Client: The target is an ACB domain-containing protein: MSDLKKQFEKAAKDIMSLADRPDNDTMLRLYGLYKQGSEGDVKGPKPGFFDFVGTAKYEAWEKMAGTDSEQAMKKYVDLVKKLVG

The starting nanobody, numbered sequentially along its chain, is: QWQLVESGGGLVQAGGSLRLSCTASGFTSLIEIMGWYRQTAGNEREWVAFIYYSDSTRYADSVKGRFTISRDNAKNTVYLQMNSLKPEDTAVYYCAAESLIFDDGKHWGQGTPVTVSS

The two are predicted to dock like this:
């Protein structure tokens, strides 16, 4: 397993100890980077219109489409480090 | 991970009131939305009321003016005050929570049954 992938997995665990809640845009950016890094470009049907949280998550992942998975992992790791300290 | 525990359901006469509680544990600081769904036999769960991290609220049309959702941050607890209950409100009420940050969908409690007799 690559060093980057190990850092990515560690960052996903570290975010669970976050002391201060980031704003919604930052939380959605974390989600989008995580999905792009782990699964690549957005796939599957967009959630129904009354699934407000699901729609926001899908759109956050969709915004990352075309980003290289390893670059998304790096951005995720860096963002988590800034937030967790 | 997240654990949601409902309480407060029971049997009540039409026109009466009940107060449901849902206490969350786990990653509660990251919850964006908490609230209530309800389900009758043979039907899909339908949403009832939600409260967002911002304290904004939403209500289904069928419960507006009768139900009030609120939050006690010190207890990590969300309440549903149900007034002027009707037999049509009879259902199993499920607490639900969701985060913007995790890829784990909605989290559900075990449900608390509410029966409104005519």
């Amino acid at each position: 397993m690559s060093d980057l992938k190990k850092q990515f997995e560690k960052a996903a665990k570290d975010i669970m100890s976050l002391a201060d809640r980031p704003d919604n845009d930052t939380m959605l950016r974390l989600y989008g980077l995580y999905k792009q890094g782990s699964e690549g470009d957005v796939k599957g049907p967009k959630p129904g219109f009354f699934d407000f949280v699901g729609t926001a998550k899908y759109e956050a992942w969709e915004k990352m489409a075309g980003t290289d998975s390893e670059q998304a992992m790096k951005k995720y790791v860096d963002l988590v480090k800034k937030l967790v300290g | 991970q997240w654990q949601l525990v409902e309480s407060g359901g029971g049997l009540v006469q039409a026109g009466g009131s009940l107060r449901l509680s849902c206490t969350a544990s786990g990653f509660t600081s990251l919850i964006e939305i908490m609230g209530w769904y309800r389900q009758t036999a043979g039907n899909e769960r339908e949403w009832v009321a939600f409260i967002y991290y911002s304290d904004s609220t939403r209500y289904a049309d069928s419960v507006k003016g009768r139900f009030t959702i609120s939050r006690d941050n010190a207890k990590n607890t969300v309440y549903l005050q149900m007034n002027s209950l009707k037999p049509e409100d009879t259902a199993v009420y499920y607490c639900a929570a969701e985060s913007l940050i995790f890829d784990d969908g909605k989290h559900w409690g075990q449900g608390t049954p509410v029966t409104v007799s005519s």

Consultant: All structures and binding effects here are computational predictions, with no experimental measurements behind them.

Client: In the first round, do Y52F and E98R render the binder less effective at binding the target?

Consultant: No, it is predicted to be about equally effective, so the starting design stays. Arg98 turns a like-charge pairing with target Asp51 into a salt bridge, but sits near the target's positive Lys57. Binder Phe52 packs against target Phe52, which the tyrosine only grazes, while binder Asp103 loses target Tyr31. Gains and losses may cancel.

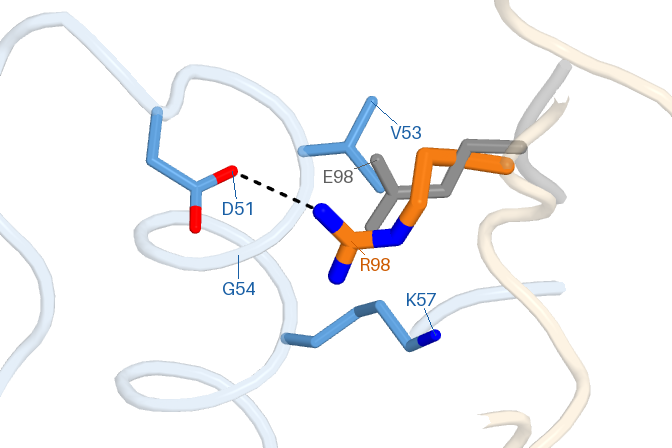
E98R near target Asp51, Val53 and Lys57, with the old side chain gray, the new one orange and target residues blue. These views use one predicted model apiece and draw its polar contacts as dashes; the text counts only contacts that most of the models share.

Client: Explain how I31D with L100W changes binding.

Consultant: The pair erodes predicted binding. Binder Ile31 only brushes target Arg21, while Leu100 rests against target Asn24, Met27 and Leu28. Tryptophan may fit that patch poorly, but the variant has no reliable pose to show it.

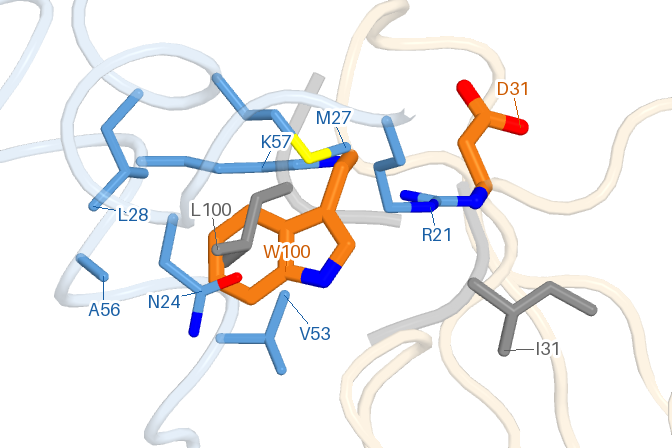
L100W and I31D, with target Arg21, Asn24, Met27 and Leu28.

Client: Is the variant with L100Y and I101M worse at binding than the starting design?

Consultant: No, it is modelled as roughly equivalent, and is not kept. Tyr100 retains leucine's partners and adds target Val53. Met101, like isoleucine, meets target Ile15, Met27 and Leu30. Hydrophobic packing thus survives, although binder Asp103 loses its contacts with target Tyr31 and its packing against Lys35.

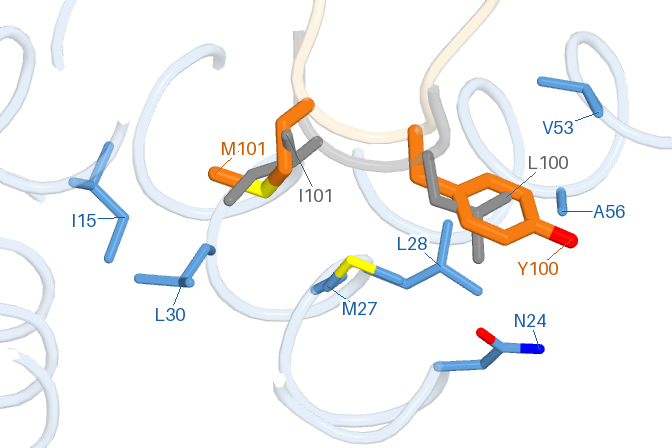
L100Y and I101M, with target Ile15, Met27, Leu28, Leu30 and Val53.

Client: Do S29Q and Y52F make the binder less effective?

Consultant: No, far more effective by prediction, and this becomes the best design so far. In CDR1, Gln29 keeps serine's backbone hydrogen bond to target Arg21 and adds a bond to the backbone of target Leu18, plausibly through its longer reach. The two Phe52 rings pack together, and binder Phe102 and Asp103 gain target Ile15 and Tyr34, respectively. Since Y52F brings no gain alongside E98R, glutamine is the likelier cause, though neither mutation is tested alone.

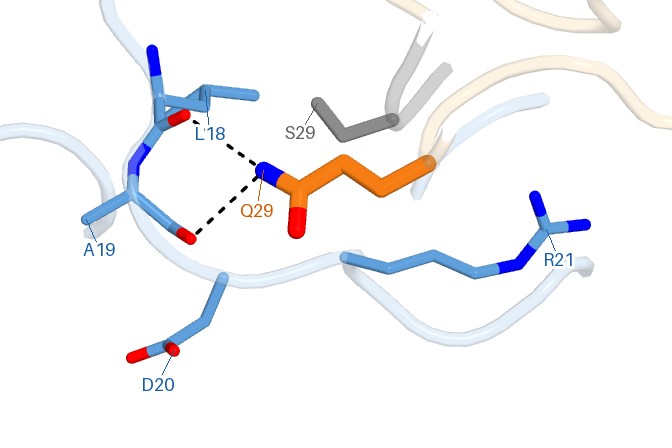
S29Q beside target Leu18, Ala19, Asp20 and Arg21.

Client: How do S99R and L100F change binding?

Consultant: They sharply erode predicted binding. In the best design so far, Ser99 makes a backbone hydrogen bond to target Lys57, and Leu100 contacts target Asn24, Met27, Leu28 and Val53. Arginine near lysine could be repelled, but the variant cannot be placed with confidence, so the cause stays open.

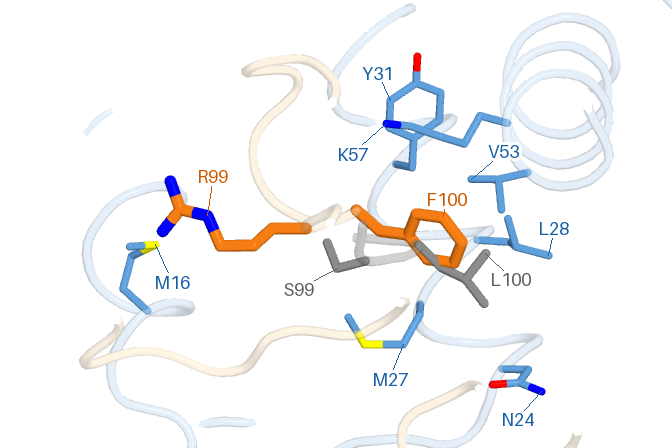
L100F and S99R, with target Asn24, Met27, Leu28 and Lys57.

Client: Is the variant with F27Y and L100Y worse than the best design so far?

Consultant: Yes, it is predicted to bind worse. Tyr27 lies against target Met16 as phenylalanine does, and Tyr100 adds target Ala56 to leucine's contacts. However, binder Glu98 loses a salt bridge to target Lys57, and binder Asp103 leaves target Tyr34. Extra local packing may come at a cost elsewhere in CDR3.

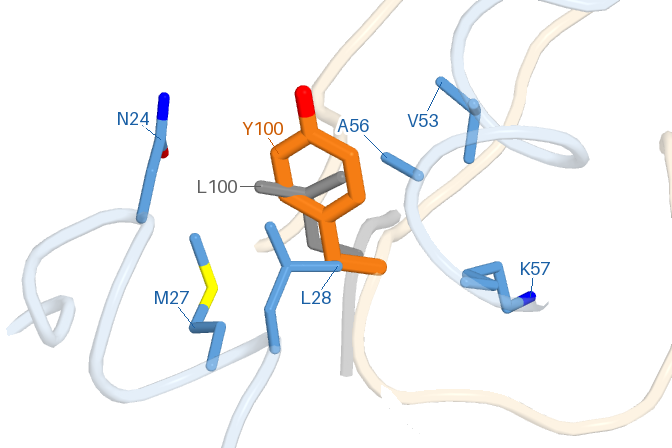
L100Y among target Asn24, Met27, Leu28, Val53 and Ala56.

Client: Do L30F and D55G render the binder less effective?

Consultant: No, it is predicted to be more effective, and both mutations are carried forward. Binder Leu30 leans on target Arg21, whereas Phe30 packs against target Met16 and Pro22, nonpolar partners that suit an aromatic ring. Binder Ile101 and Phe102 both lose target Ile15. Position 55 has no lasting target contact either way, so the ring is the more visible explanation, but glycine could help through loop shape.

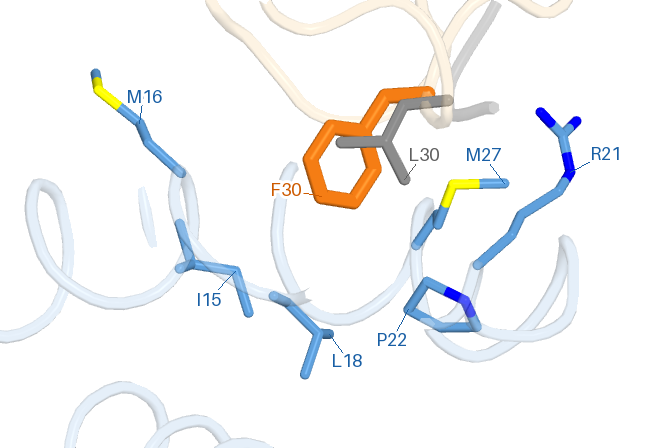
L30F near target Met16, Arg21 and Pro22.

Client: Briefly, what do Q29V and I101L do to binding?

Consultant: They weaken it in the model. Val29 packs against target Arg21 and keeps the backbone bond there, but has no polar side chain to bond to target Leu18. Leu101 keeps target Leu30 while trading Met27 for Ile15. Either loss could matter.

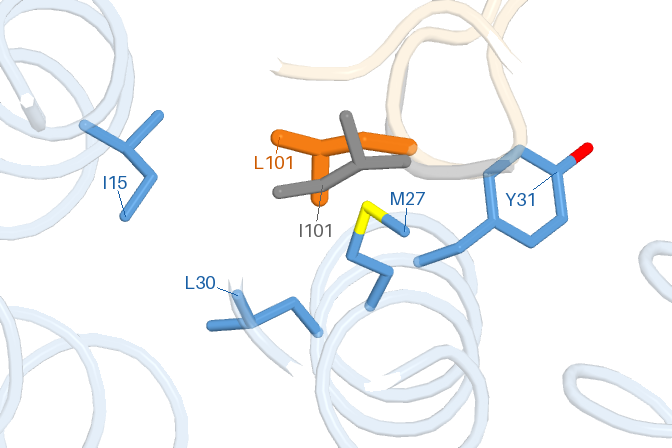
I101L among target Ile15, Met27, Leu30 and Tyr31.

Client: Is the variant with D103L and K106S a worse binder than the best design so far?

Consultant: Yes, it is predicted to be far worse. The mutations remove the charges behind two salt bridges, binder Asp103 to target Lys35 and binder Lys106 to target Asp51. That is a plausible cause, although there is no trustworthy pose for the variant.

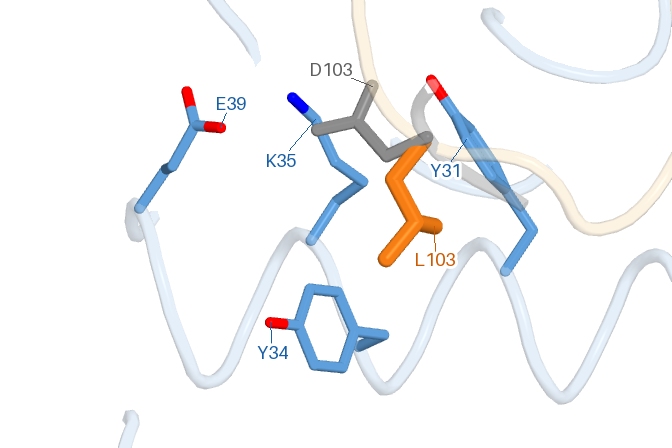
D103L near target Tyr31, Tyr34, Lys35 and Glu39.

Client: Do F30R, Y53D and F102K make the binder less effective?

Consultant: Yes, far less effective, according to the prediction. Three aromatic binder residues become charged: Phe30, which lies against target Met16 and Pro22, Tyr53 against target Arg21, and Phe102 against target Met16. Burying charges on nonpolar surfaces is generally costly, but with no dependable pose that remains an inference.

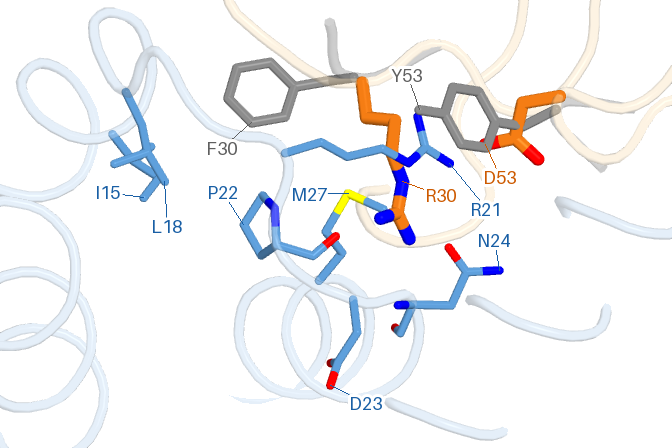
F30R and Y53D laid onto the earlier design's pose, near target Arg21, Pro22 and Met27.

Client: How does I101M with D103I change binding?

Consultant: It greatly erodes computed binding. Binder Asp103 packs against target Tyr31, Tyr34 and Lys35 and pairs with that lysine's charge, whereas Ile103 keeps only Tyr34. Met101 retains target Met27 but swaps target Leu30 for Met16. Suspicion again falls on losing aspartate, though the methionine may contribute.

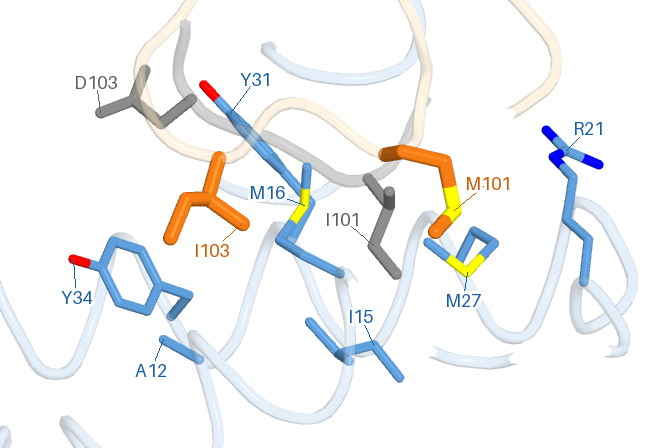
D103I and I101M, with target Met16, Met27, Tyr31 and Tyr34.

Client: Is the variant with F52W and F102V worse than the best design so far?

Consultant: Yes, its predicted binding is far worse. Trp52 still meets target Phe52, and Val102 keeps both target Met16 and the backbone bond to target Lys57, so the direct contacts explain little. Elsewhere, binder Glu98 loses its bridge to Lys57 and binder Leu100 loses target Val53, which may reflect a shifted CDR3.

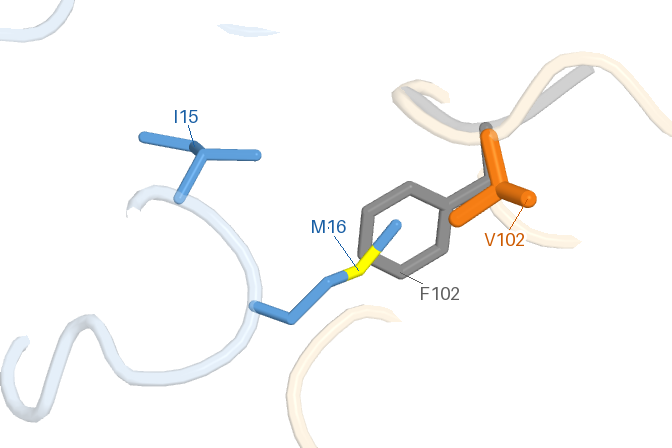
F102V beside target Ile15 and Met16.

Client: Do I33V and L100I render the binder less effective?

Consultant: Yes, it is expected to be less effective. Val33 preserves the contact with target Val53, but Ile100 loses it while keeping target Asn24, Met27 and Leu28. Binder Phe30 also loses target Met16. Isoleucine branches closer to the backbone than leucine, so shape may matter here as well as hydrophobicity.

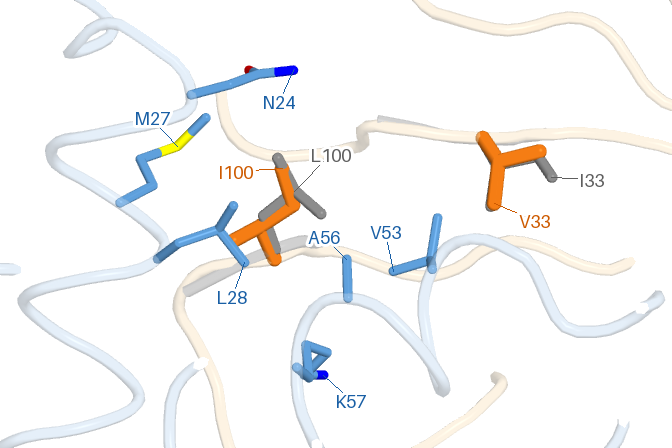
L100I and I33V, with target Asn24, Met27, Leu28 and Val53.

Client: Explain how Q29S and F30L change binding.

Consultant: They strongly erode predicted binding. Both restore starting residues. Ser29 keeps the backbone bond to target Arg21 but loses the bond to target Leu18, and binder Leu30 only skims the surface where phenylalanine packs against target Met16 and Pro22. Since Y52F and D55G are still present, this round shows that the CDR1 pair matters in its own right.

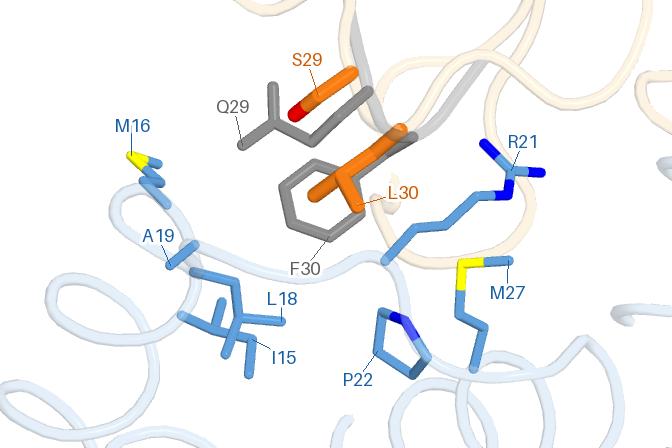
F30L and Q29S, with target Met16, Leu18, Arg21 and Pro22.

Client: Is the variant with Q29L and F102G worse than the best design so far?

Consultant: Yes, it is modelled as a weaker binder. Leu29 packs against target Leu18, Asp20 and Arg21 but cannot form glutamine's side-chain hydrogen bond. Gly102 gives up target Met16 and the backbone bond to target Lys57. Binder Asp103 picks up a backbone bond to that lysine but stops packing against target Tyr31 and Lys35, suggesting a rearranged loop.

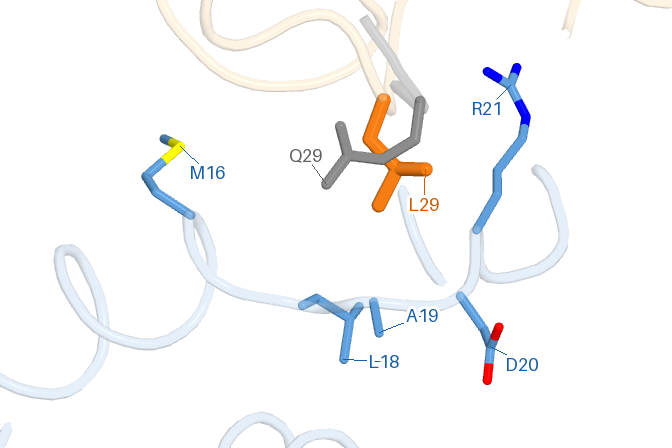
Q29L beside target Leu18, Asp20 and Arg21.

Client: Do Q29F and F30L make the binder less effective?

Consultant: Yes, less effective in the prediction. Phe29 lies against target Leu18 and Arg21 without the hydrogen bond to Leu18, and binder Leu30 again makes only glancing contacts. The drop is smaller than with Q29S and F30L, so a ring at 29 may recover some packing that serine cannot offer.

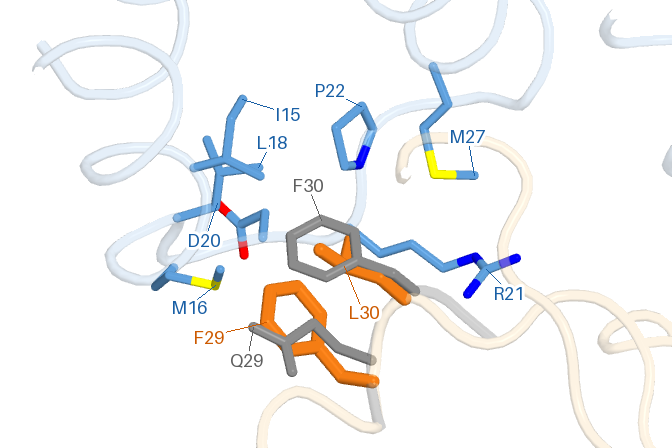
F30L and Q29F, with target Met16, Leu18, Arg21 and Pro22.

Client: What do I33E, Y53H and S54D do to binding?

Consultant: They boost predicted binding, and all three enter the best design so far. His53 keeps tyrosine's packing against target Arg21 and adds a hydrogen bond to it. Glu33 rests on target Val53 as isoleucine does, and position 54 makes no stable contact before or after. Binder Phe30 loses target Met16. The new bond may explain the gain, perhaps helped by negative charge in the arginine's vicinity, but the three effects cannot be separated.

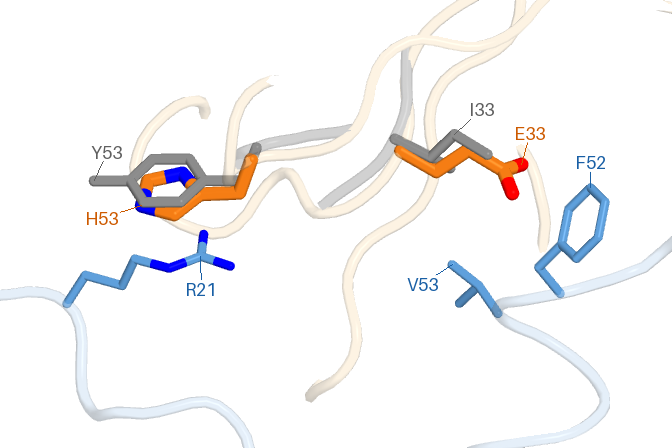
I33E and Y53H, with target Arg21, Phe52 and Val53.

Client: Is the variant with H53Q, S99Q and D103S worse than that design?

Consultant: Yes, it is predicted to bind far worse. Gln53 touches target Arg21 without histidine's hydrogen bond, while Gln99 keeps the backbone bond to target Lys57. Ser103 gains a backbone bond to Lys57 but loses the salt bridge to target Lys35 and the packing around it. Binder Gln29 and Ile31 also lose their backbone bonds to Arg21, so the damage appears to spread to CDR1.

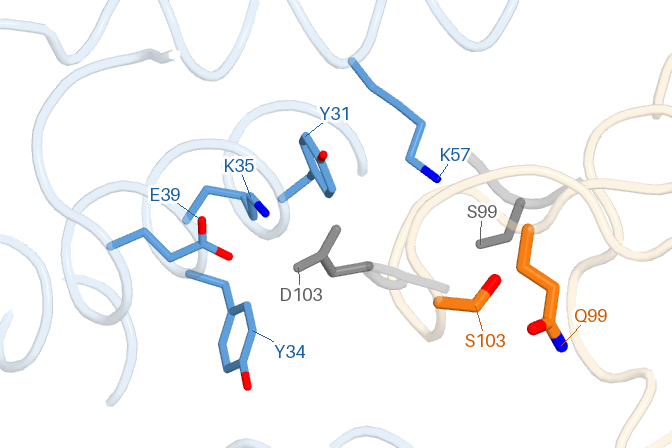
D103S and S99Q, with target Tyr31, Tyr34, Lys35 and Lys57.

Client: Do F27I and L100I render the binder less effective?

Consultant: Yes, it is computed to be less effective. Ile27 still contacts target Met16, but Ile100 again misses target Val53, and binder Ile101 loses target Met27. Two setbacks with L100I point toward leucine fitting better, though each includes another mutation.

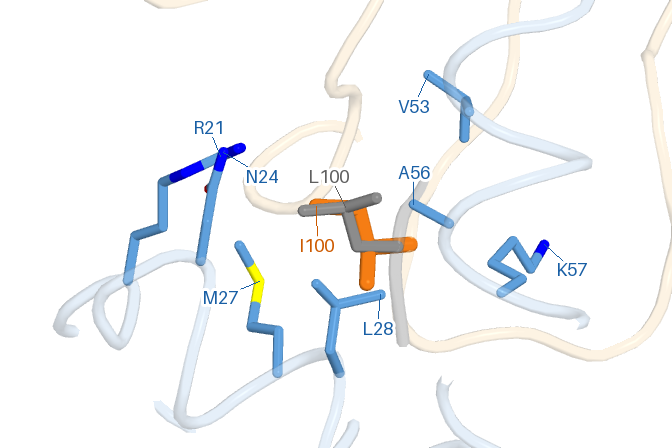
L100I among target Asn24, Met27, Leu28 and Val53.

Client: Which design is best overall?

Consultant: The one carrying S29Q, L30F, I33E, Y52F, Y53H, S54D and D55G. It is predicted to bind far better than the start, and its interface is modelled with confidence.

Its sequence is: QWQLVESGGGLVQAGGSLRLSCTASGFTQFIEEMGWYRQTAGNEREWVAFIFHDGSTRYADSVKGRFTISRDNAKNTVYLQMNSLKPEDTAVYYCAAESLIFDDGKHWGQGTPVTVSS

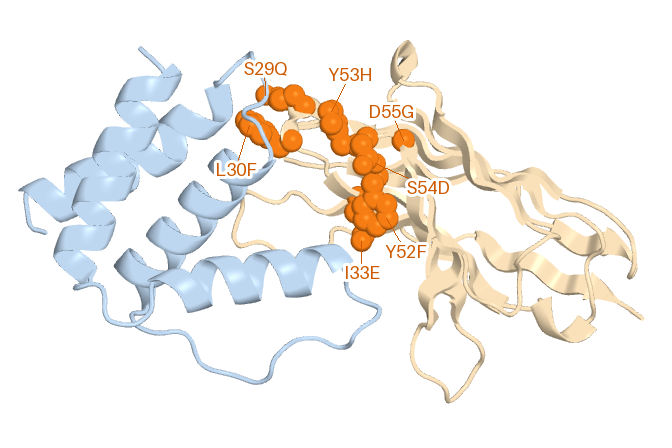
The final complex, with the target pale blue, the binder pale orange and side chains that differ from the start as orange spheres.

Client: What does this target want from a binder?

Consultant: Around target Leu18, Arg21 and Pro22, the predictions favor hydrogen bonding combined with ring packing. On the binder, that means Gln29 reaching the target backbone, Phe30 against the proline, and Glu32 and His53 engaging the arginine through a salt bridge and a hydrogen bond. Binder Phe27 and Phe102 cover target Met16, and binder Phe52 meets target Phe52.

In CDR3, they favor hydrophobic side chains of the right shape, Leu100 and Ile101, against target Met27, Leu28, Leu30 and Val53. Charged residues flank these, with binder Glu98, Asp103 and Lys106 pairing with target Lys57, Lys35 and Asp51, respectively.

Because the mutations come in groups, advice on single positions is an inference. The predictions argue most consistently against replacing Asp103, as every such variant fares far worse. They also disfavor giving up Gln29, removing the rings at 30 or 102, and exchanging Leu100, where no substitute comes with an improvement, even when it touches more of the target.